Researcher: A strand glutamate, flanked by a histidine and a leucine, marks this site on the Rho-binding antiterminator from Crenobacter.

The target: MAGENMARPLCCKNPVFQESTMSSTYRPVACDYYSELELTCLSRKRCAIHYHDDAGREFETLARITDLVTRDAQEFAVLDDGGEIRLDRLISVDGKRRADYGEE

The starting nanobody: DVQLQESGGGSVQAGGSLTLSCTASGLDSYLYSFGWYRQAPGKERELIATIFTSGGTSYKDSVQGRFIITRDNTGDNTKSTVTLQMNRLKPEDTAVYYCNTVDIRTRTTTWGQGTRVTVSS

Modeller: All structures and outcomes here are computed, not measured. Numbering runs sequentially along each chain, and substituted residues are always the binder's. Position 33 lies in CDR1, 52 to 58 in CDR2, and 104 to 109 in CDR3. Each step modifies the running best and is judged against it.

Researcher: Ser33 grazes target Glu60, Thr53 hydrogen-bonds to it, and Ile104 rests against it and target Leu62. Does threonine in place of Ser33, with isoleucine in place of Thr53 and glutamine in place of Ile104, strengthen binding?

Modeller: No, predicted binding gets weaker, and no reliable pose emerges. Losing Thr53's hydroxyl may contribute.

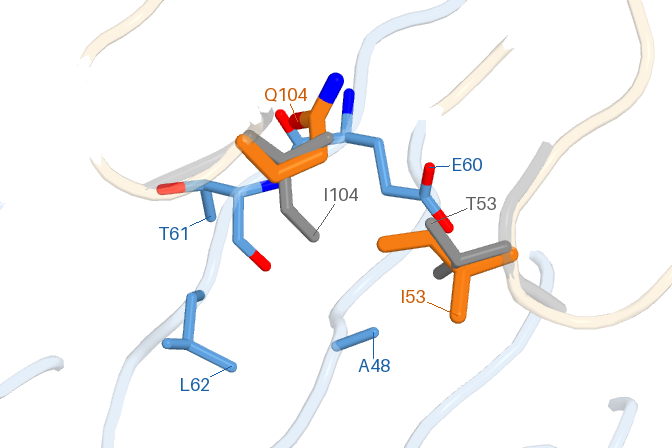
Glutamine in place of Ile104 and isoleucine in place of Thr53, overlaid on the earlier pose, with old side chains gray, new ones orange, and target residues including Glu60 blue. The close-ups each come from a single predicted structure, whose polar contacts are dashed; a bond that most other predictions lack is treated as absent in the text.

Researcher: Arg105 lies against target Leu62. I only have budget for improvements. Does tryptophan in place of Arg105 qualify?

Modeller: It doesn't; computed binding goes down. The pose becomes uncertain, perhaps because a rigid ring cannot settle where flexible arginine does.

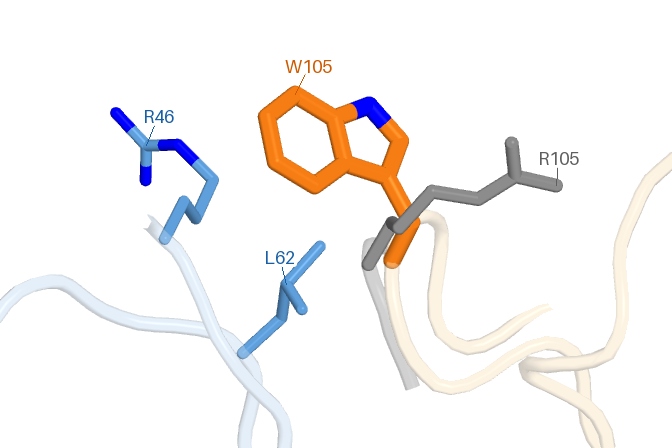
Tryptophan in place of Arg105, near target Arg46 and Leu62.

Researcher: Is phenylalanine in place of Ile104, which touches target Glu60 and Leu62, predicted to strengthen or weaken binding?

Modeller: Predicted to weaken it, leaving the placement unresolved. The ring may be too bulky here.

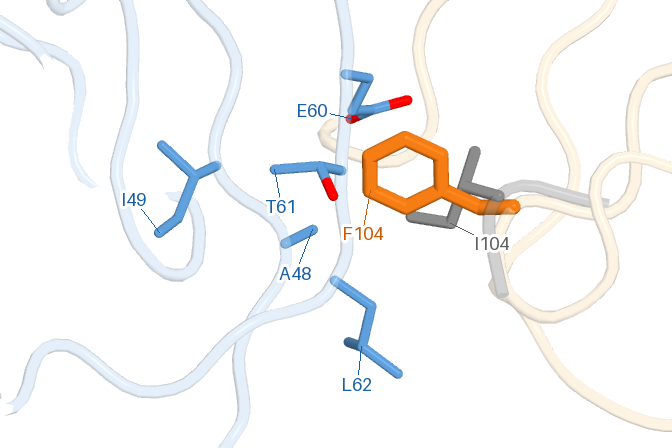
Phenylalanine in place of Ile104, overlaid on the earlier pose near target Glu60 and Leu62.

Researcher: Ser58 brushes target Glu58, Ile104 meets target Glu60 and Leu62, and Arg107 skims target Thr61. Do threonine in place of Ser58, leucine in place of Ile104 and asparagine in place of Arg107 disrupt association?

Modeller: No, modelled association is promoted, making this the running best. Thr58 packs against target Glu58, Leu104 keeps only the Glu60 contact, and Asn107 has no steady partner. Binder Ser54 gains packing against target His50. A snugger CDR2 may explain it, though no substitution is isolated.

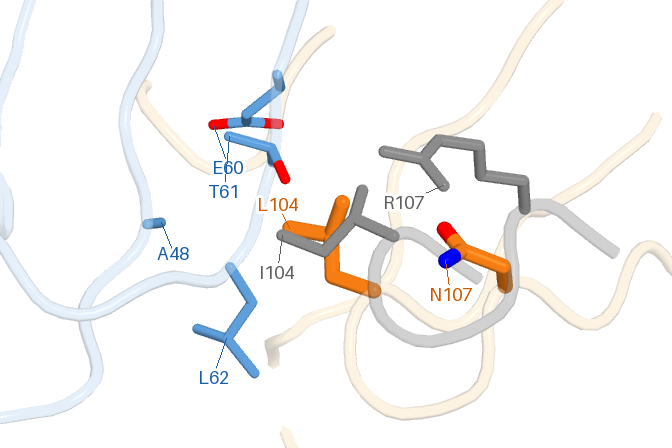
Leucine in place of Ile104 and asparagine in place of Arg107, near target Glu60 and Thr61.

Researcher: Gly56 grazes target His50, while Leu104 and Arg105 meet target Glu60 and Leu62 respectively. Do alanine in place of Gly56, phenylalanine in place of Leu104 and isoleucine in place of Arg105 strengthen binding?

Modeller: No, predicted binding gets much weaker, without a dependable pose. Phenylalanine, already unfavorable alone, is a suspect.

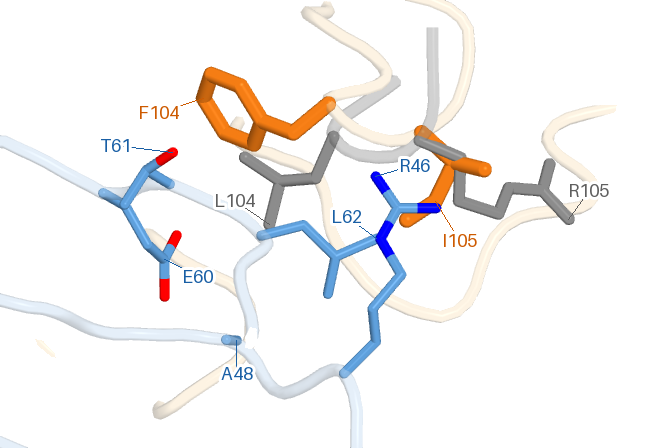
Phenylalanine in place of Leu104 and isoleucine in place of Arg105, overlaid on the earlier pose near target Glu60 and Leu62.

Researcher: Ser54 hydrogen-bonds to target His50 and Glu60, Leu104 touches the latter, and Thr109 lacks steady contact. Do threonine in place of Ser54, isoleucine in place of Leu104 and glutamate in place of Thr109 merit my budget?

Modeller: They don't; expected binding falls sharply. The pose is uncertain, but threonine's extra methyl might crowd target His50.

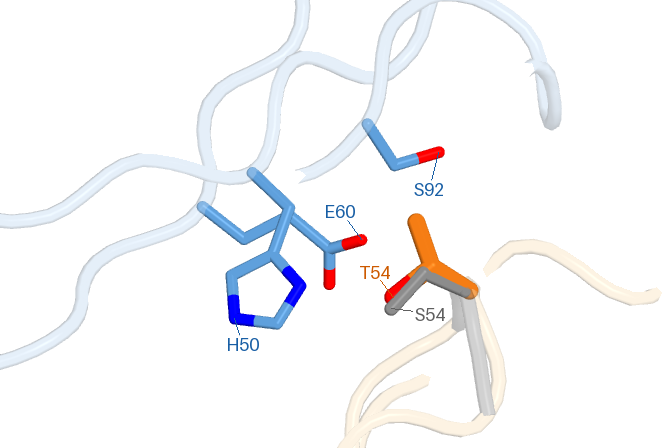
Threonine in place of Ser54, overlaid on the earlier pose near target His50 and Glu60.

Researcher: Phe52 spans target His50, Glu58, Phe59 and Glu60, the glutamate that Ser33 grazes and Thr53 bonds to. Would glycine in place of Ser33, valine in place of Phe52 and valine in place of Thr53 strengthen or weaken binding?

Modeller: They are predicted to weaken it greatly, with no settled placement. The valines probably replace neither the ring's breadth nor the hydroxyl's bonding.

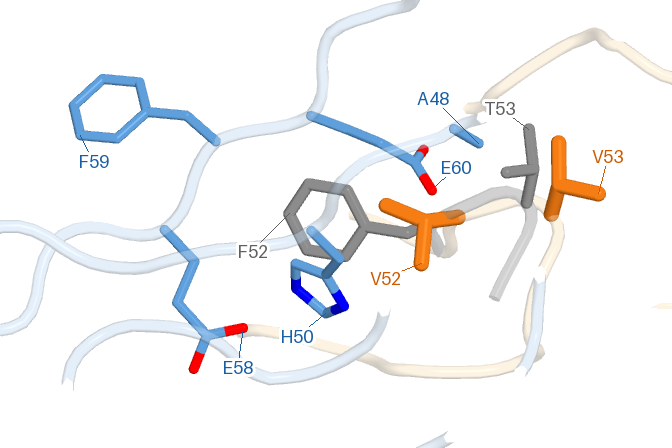
Valine in place of both Phe52 and Thr53, overlaid on the earlier pose near target His50 and Glu60.

Researcher: Consider asparagine in place of Phe52, leucine in place of Gly56 and methionine in place of Arg105. The first two positions adjoin target His50, the third target Leu62. Is association disrupted?

Modeller: Yes, severely in the prediction, which cannot place the binder reliably. Lost aromatic packing is one plausible cause.

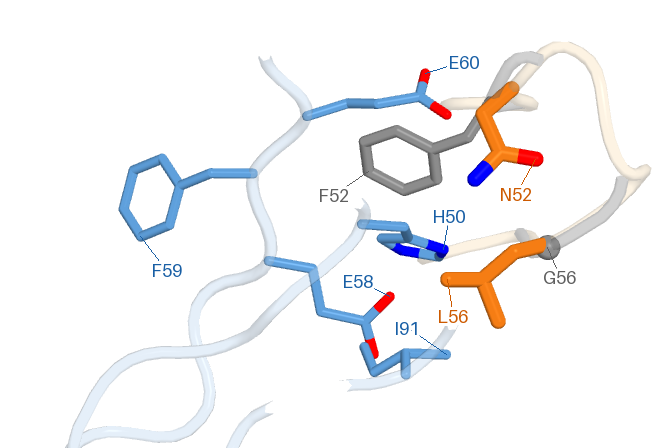
Asparagine in place of Phe52 and leucine in place of Gly56, overlaid on the earlier pose near target His50 and Phe59.

Researcher: Thr53 and Ser54 bond to target Glu60, Ser54 also to target His50, and Thr109 has no steady partner. Do serine in place of Thr53, threonine in place of Ser54 and aspartate in place of Thr109 strengthen binding?

Modeller: No, modelled binding gets far weaker and the pose is doubtful. Both CDR2 hydroxyls survive, so shape may matter there, though the new charge could also contribute.

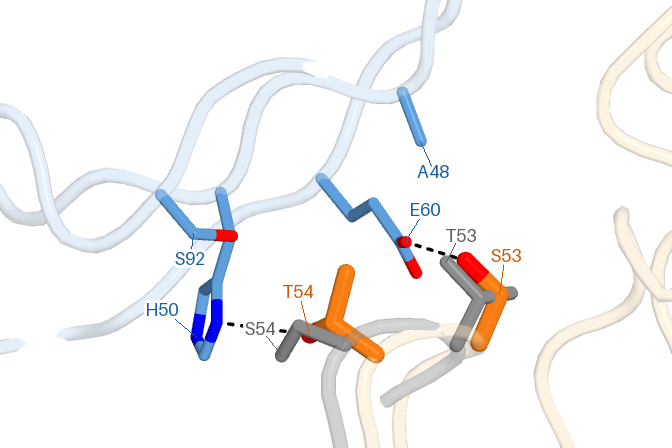
Threonine in place of Ser54 and serine in place of Thr53, near target His50 and Glu60.

Researcher: Does threonine in place of Phe52 alone, changing the residue covering target His50 and Glu58 through Glu60, qualify for my budget?

Modeller: It doesn't; computed binding drops steeply, and no trustworthy pose remains. This step isolates Phe52, suggesting that the target's strands need its broad face.

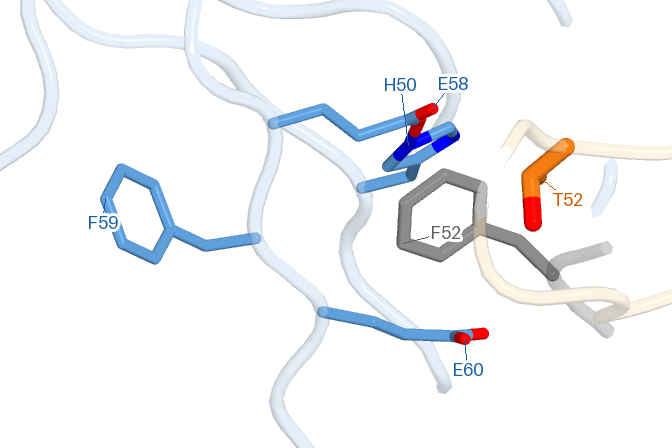
Threonine in place of Phe52, near target His50, Glu58, Phe59 and Glu60.

Researcher: Thr53 and Leu104 lean on target Glu60, and Thr58 on target Glu58. Would serine in place of both threonines, with isoleucine in place of Leu104, strengthen or weaken binding?

Modeller: They are predicted to weaken it. Ser53 keeps its hydrogen bonds but loses the packing, Ser58 only brushes target Glu58, and Ile104 still meets target Glu60. The missing methyl groups may loosen the fit.

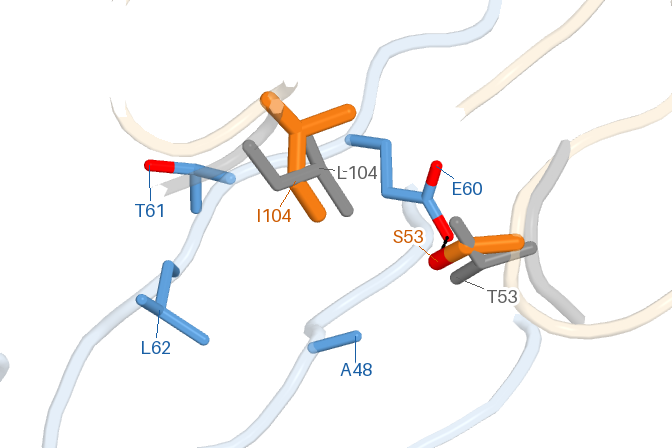
Serine in place of Thr53 and isoleucine in place of Leu104, near target Glu60 and Leu62.

Researcher: Ser54 touches and bonds to target His50, with a backbone hydrogen bond to target Glu60. Does aspartate in place of Ser54 disrupt association?

Modeller: No, predicted association is greatly promoted, and this becomes the running best. Asp54 touches and hydrogen-bonds to both target His50 and Ser92. That apparently outweighs losing the backbone bond and bringing a negative charge near target Glu60.

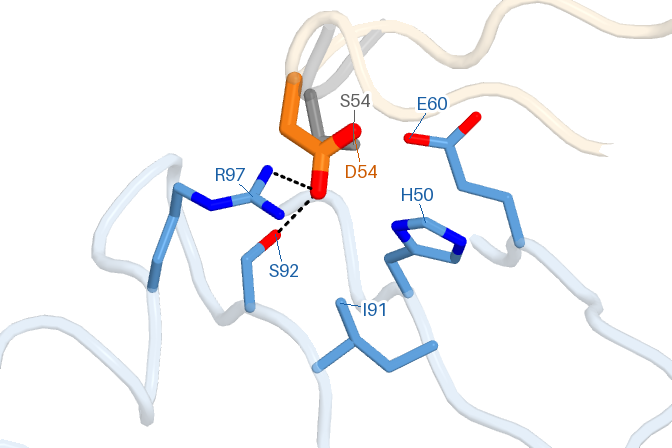
Aspartate in place of Ser54, near target His50, Glu60 and Ser92.

Researcher: Beside Asp54 and those bonds, Gly56 skims target His50, while Leu104 meets target Glu60. Do proline in place of Asp54, phenylalanine in place of Gly56 and isoleucine in place of Leu104 strengthen binding?

Modeller: No, computed binding gets much weaker, with the placement unclear. Proline cannot supply the carboxylate's bonds, and either CDR2 substitution might distort the loop.

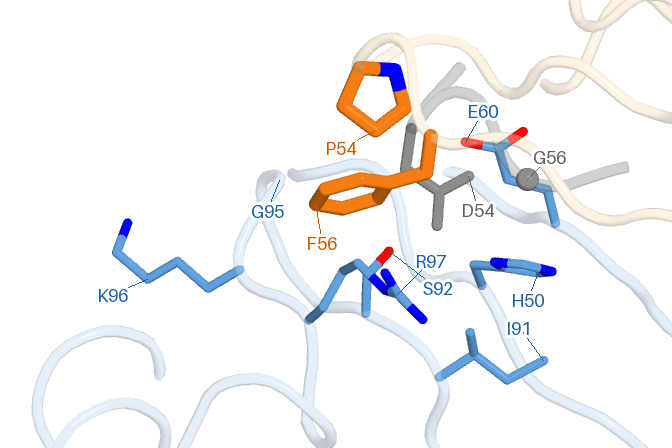
Proline in place of Asp54 and phenylalanine in place of Gly56, near target His50, Ser92 and Arg97.

Researcher: Ser33 grazes target Glu60, Leu104 rests on it, and Phe52 covers it and its neighbors. Do tyrosine in place of Ser33, valine in place of Phe52 and glutamate in place of Leu104 earn my budget?

Modeller: They don't; expected binding plunges, and no pose is convincing. Removing Phe52's ring and adding another acid near target Glu60 could both hurt.

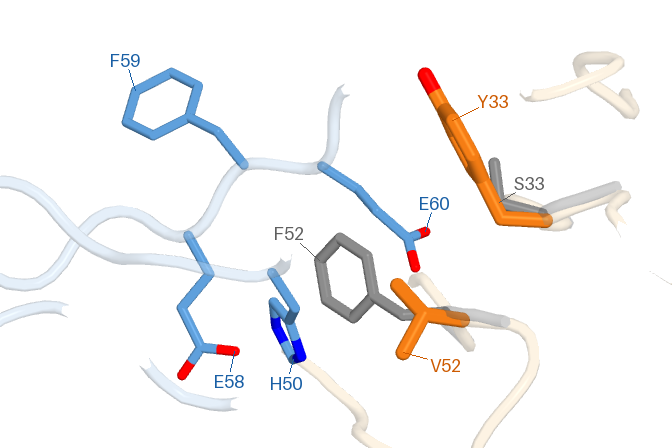
Valine in place of Phe52 and tyrosine in place of Ser33, overlaid on the earlier pose near target His50 and Glu60.

Researcher: Ser33 skims target Glu60, Asp54 bonds to target His50 and Ser92, and Thr58 meets target Glu58. Would asparagine in place of Ser33, with serine in place of both Asp54 and Thr58, strengthen or weaken binding?

Modeller: Predicted to weaken it. Asn33 gains a hydrogen bond to target Glu60, but Ser54 holds only target His50, and Ser58 hardly reaches target Glu58. The new bond seemingly cannot cover those losses.

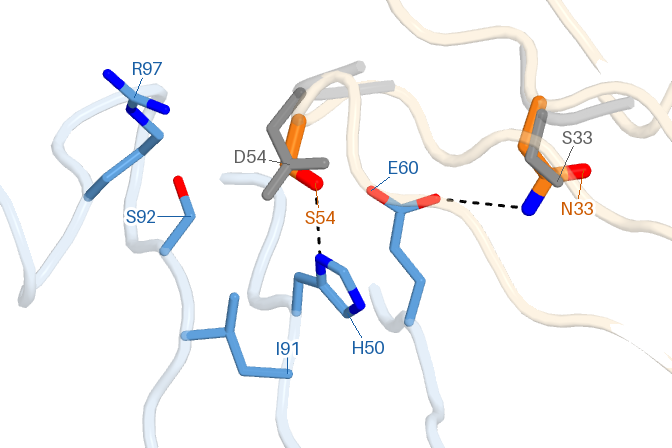
Serine in place of Asp54 and asparagine in place of Ser33, near target His50, Glu60 and Ser92.

Researcher: Does serine in place of Leu104, which lies against target Glu60, disrupt association?

Modeller: Yes, modelled association is badly disrupted, leaving no dependable pose. Serine is probably too small and polar to replace leucine's packing.

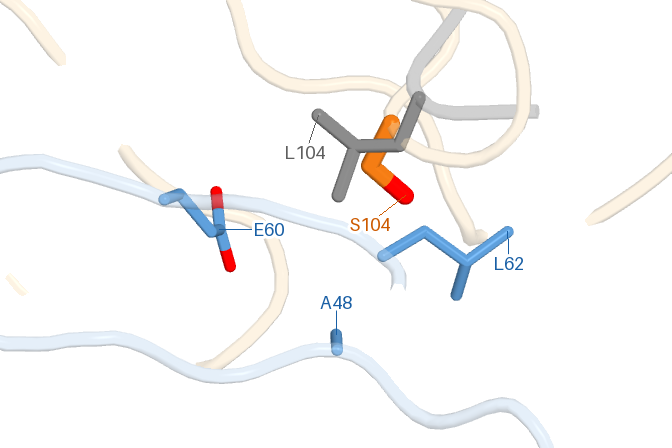
Serine in place of Leu104, overlaid on the earlier pose near target Glu60 and Leu62.

Researcher: Ser33 brushes target Glu60, Gly55 lacks steady contact, and Thr58 rests on target Glu58. Do threonine in place of Ser33, leucine in place of Gly55 and serine in place of Thr58 strengthen binding?

Modeller: Yes, predicted binding strengthens, and all three enter the running best. Thr33 packs against target Glu60, Leu55 grazes target Arg97, and Ser58 this time keeps the packing against target Glu58. Thr33's added methyl may help, but the credit cannot be apportioned.

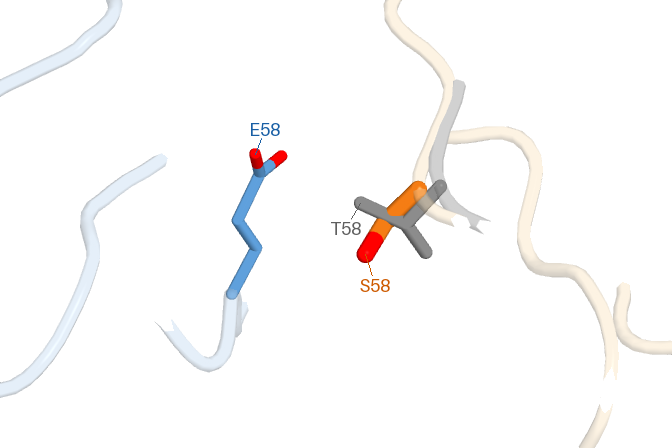
Serine in place of Thr58, near target Glu58.

Researcher: Thr33 meets target Glu60, while Thr57 skims target Glu58 and Ser58 leans on it. Do isoleucine in place of Thr33, serine in place of Thr57 and tyrosine in place of Ser58 qualify for my budget?

Modeller: They don't; computed binding falls steeply, with the pose unresolved. The larger side chains may crowd the two glutamates.

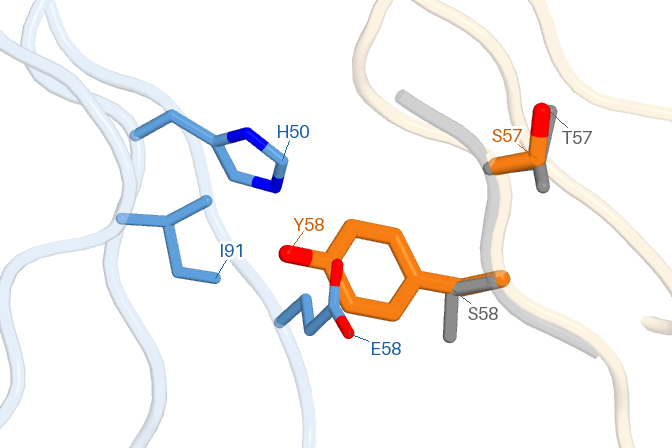
Tyrosine in place of Ser58 and serine in place of Thr57, overlaid on the earlier pose near target His50 and Glu58.

Researcher: Asp54 still bonds to target His50 and Ser92, and now makes a salt bridge and backbone hydrogen bond with target Arg97. Would serine in place of Asp54 strengthen or weaken binding?

Modeller: Predicted to weaken it greatly. Ser54 retains only the hydrogen bond to target His50, suggesting that the links to target Ser92 and Arg97 matter considerably.

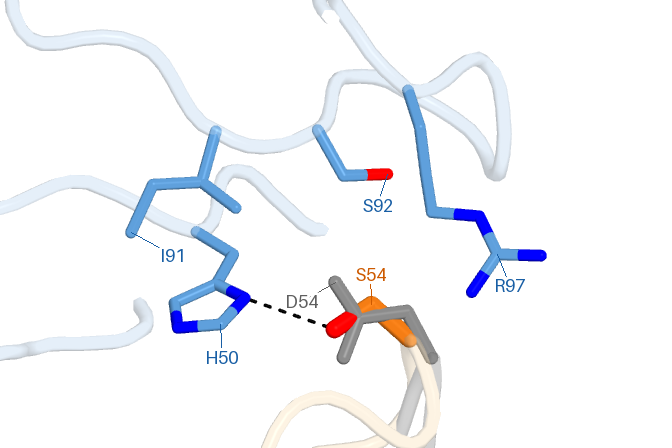
Serine in place of Asp54, near target His50, Ser92 and Arg97.

Researcher: Which design is best overall?

Modeller: The one carrying Thr33, Asp54, Leu55, Leu104 and Asn107, with position 58 back to serine. It is predicted to bind far better than the start, through a confidently modelled interface.

Its sequence: DVQLQESGGGSVQAGGSLTLSCTASGLDSYLYTFGWYRQAPGKERELIATIFTDLGTSYKDSVQGRFIITRDNTGDNTKSTVTLQMNRLKPEDTAVYYCNTVDLRTNTTTWGQGTRVTVSS

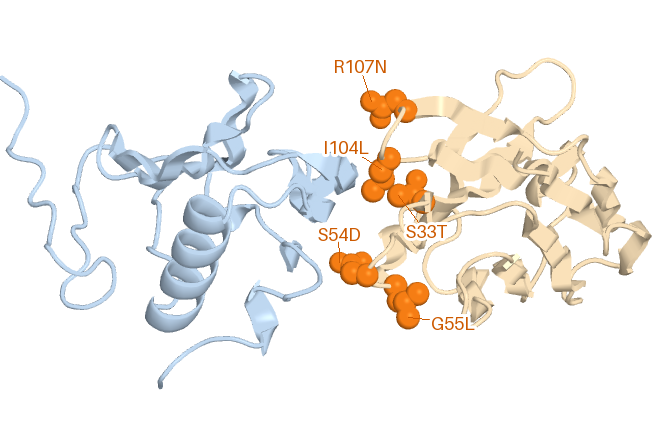
The final complex, with the target pale blue, the binder pale orange, and side chains differing from the start as orange spheres.

Researcher: What does this target want from a binder?

Modeller: The predictions favor an interface carried by CDR2: aromatic Phe52 across the target's strands, Thr53 bonding to and packing against target Glu60, and acidic Asp54 engaging target His50, Ser92 and Arg97. Around these, they favor compact Thr33 and aliphatic Leu104 against target Glu60, and a small hydroxyl-bearing residue at 58 against target Glu58, while binder Leu31 and Arg105 cover target Leu62. They disfavor shrinking Phe52, giving up Asp54, phenylalanine or serine at 104, and tryptophan at 105. Replacing Gly56 also looks risky, though it is only ever changed alongside other positions.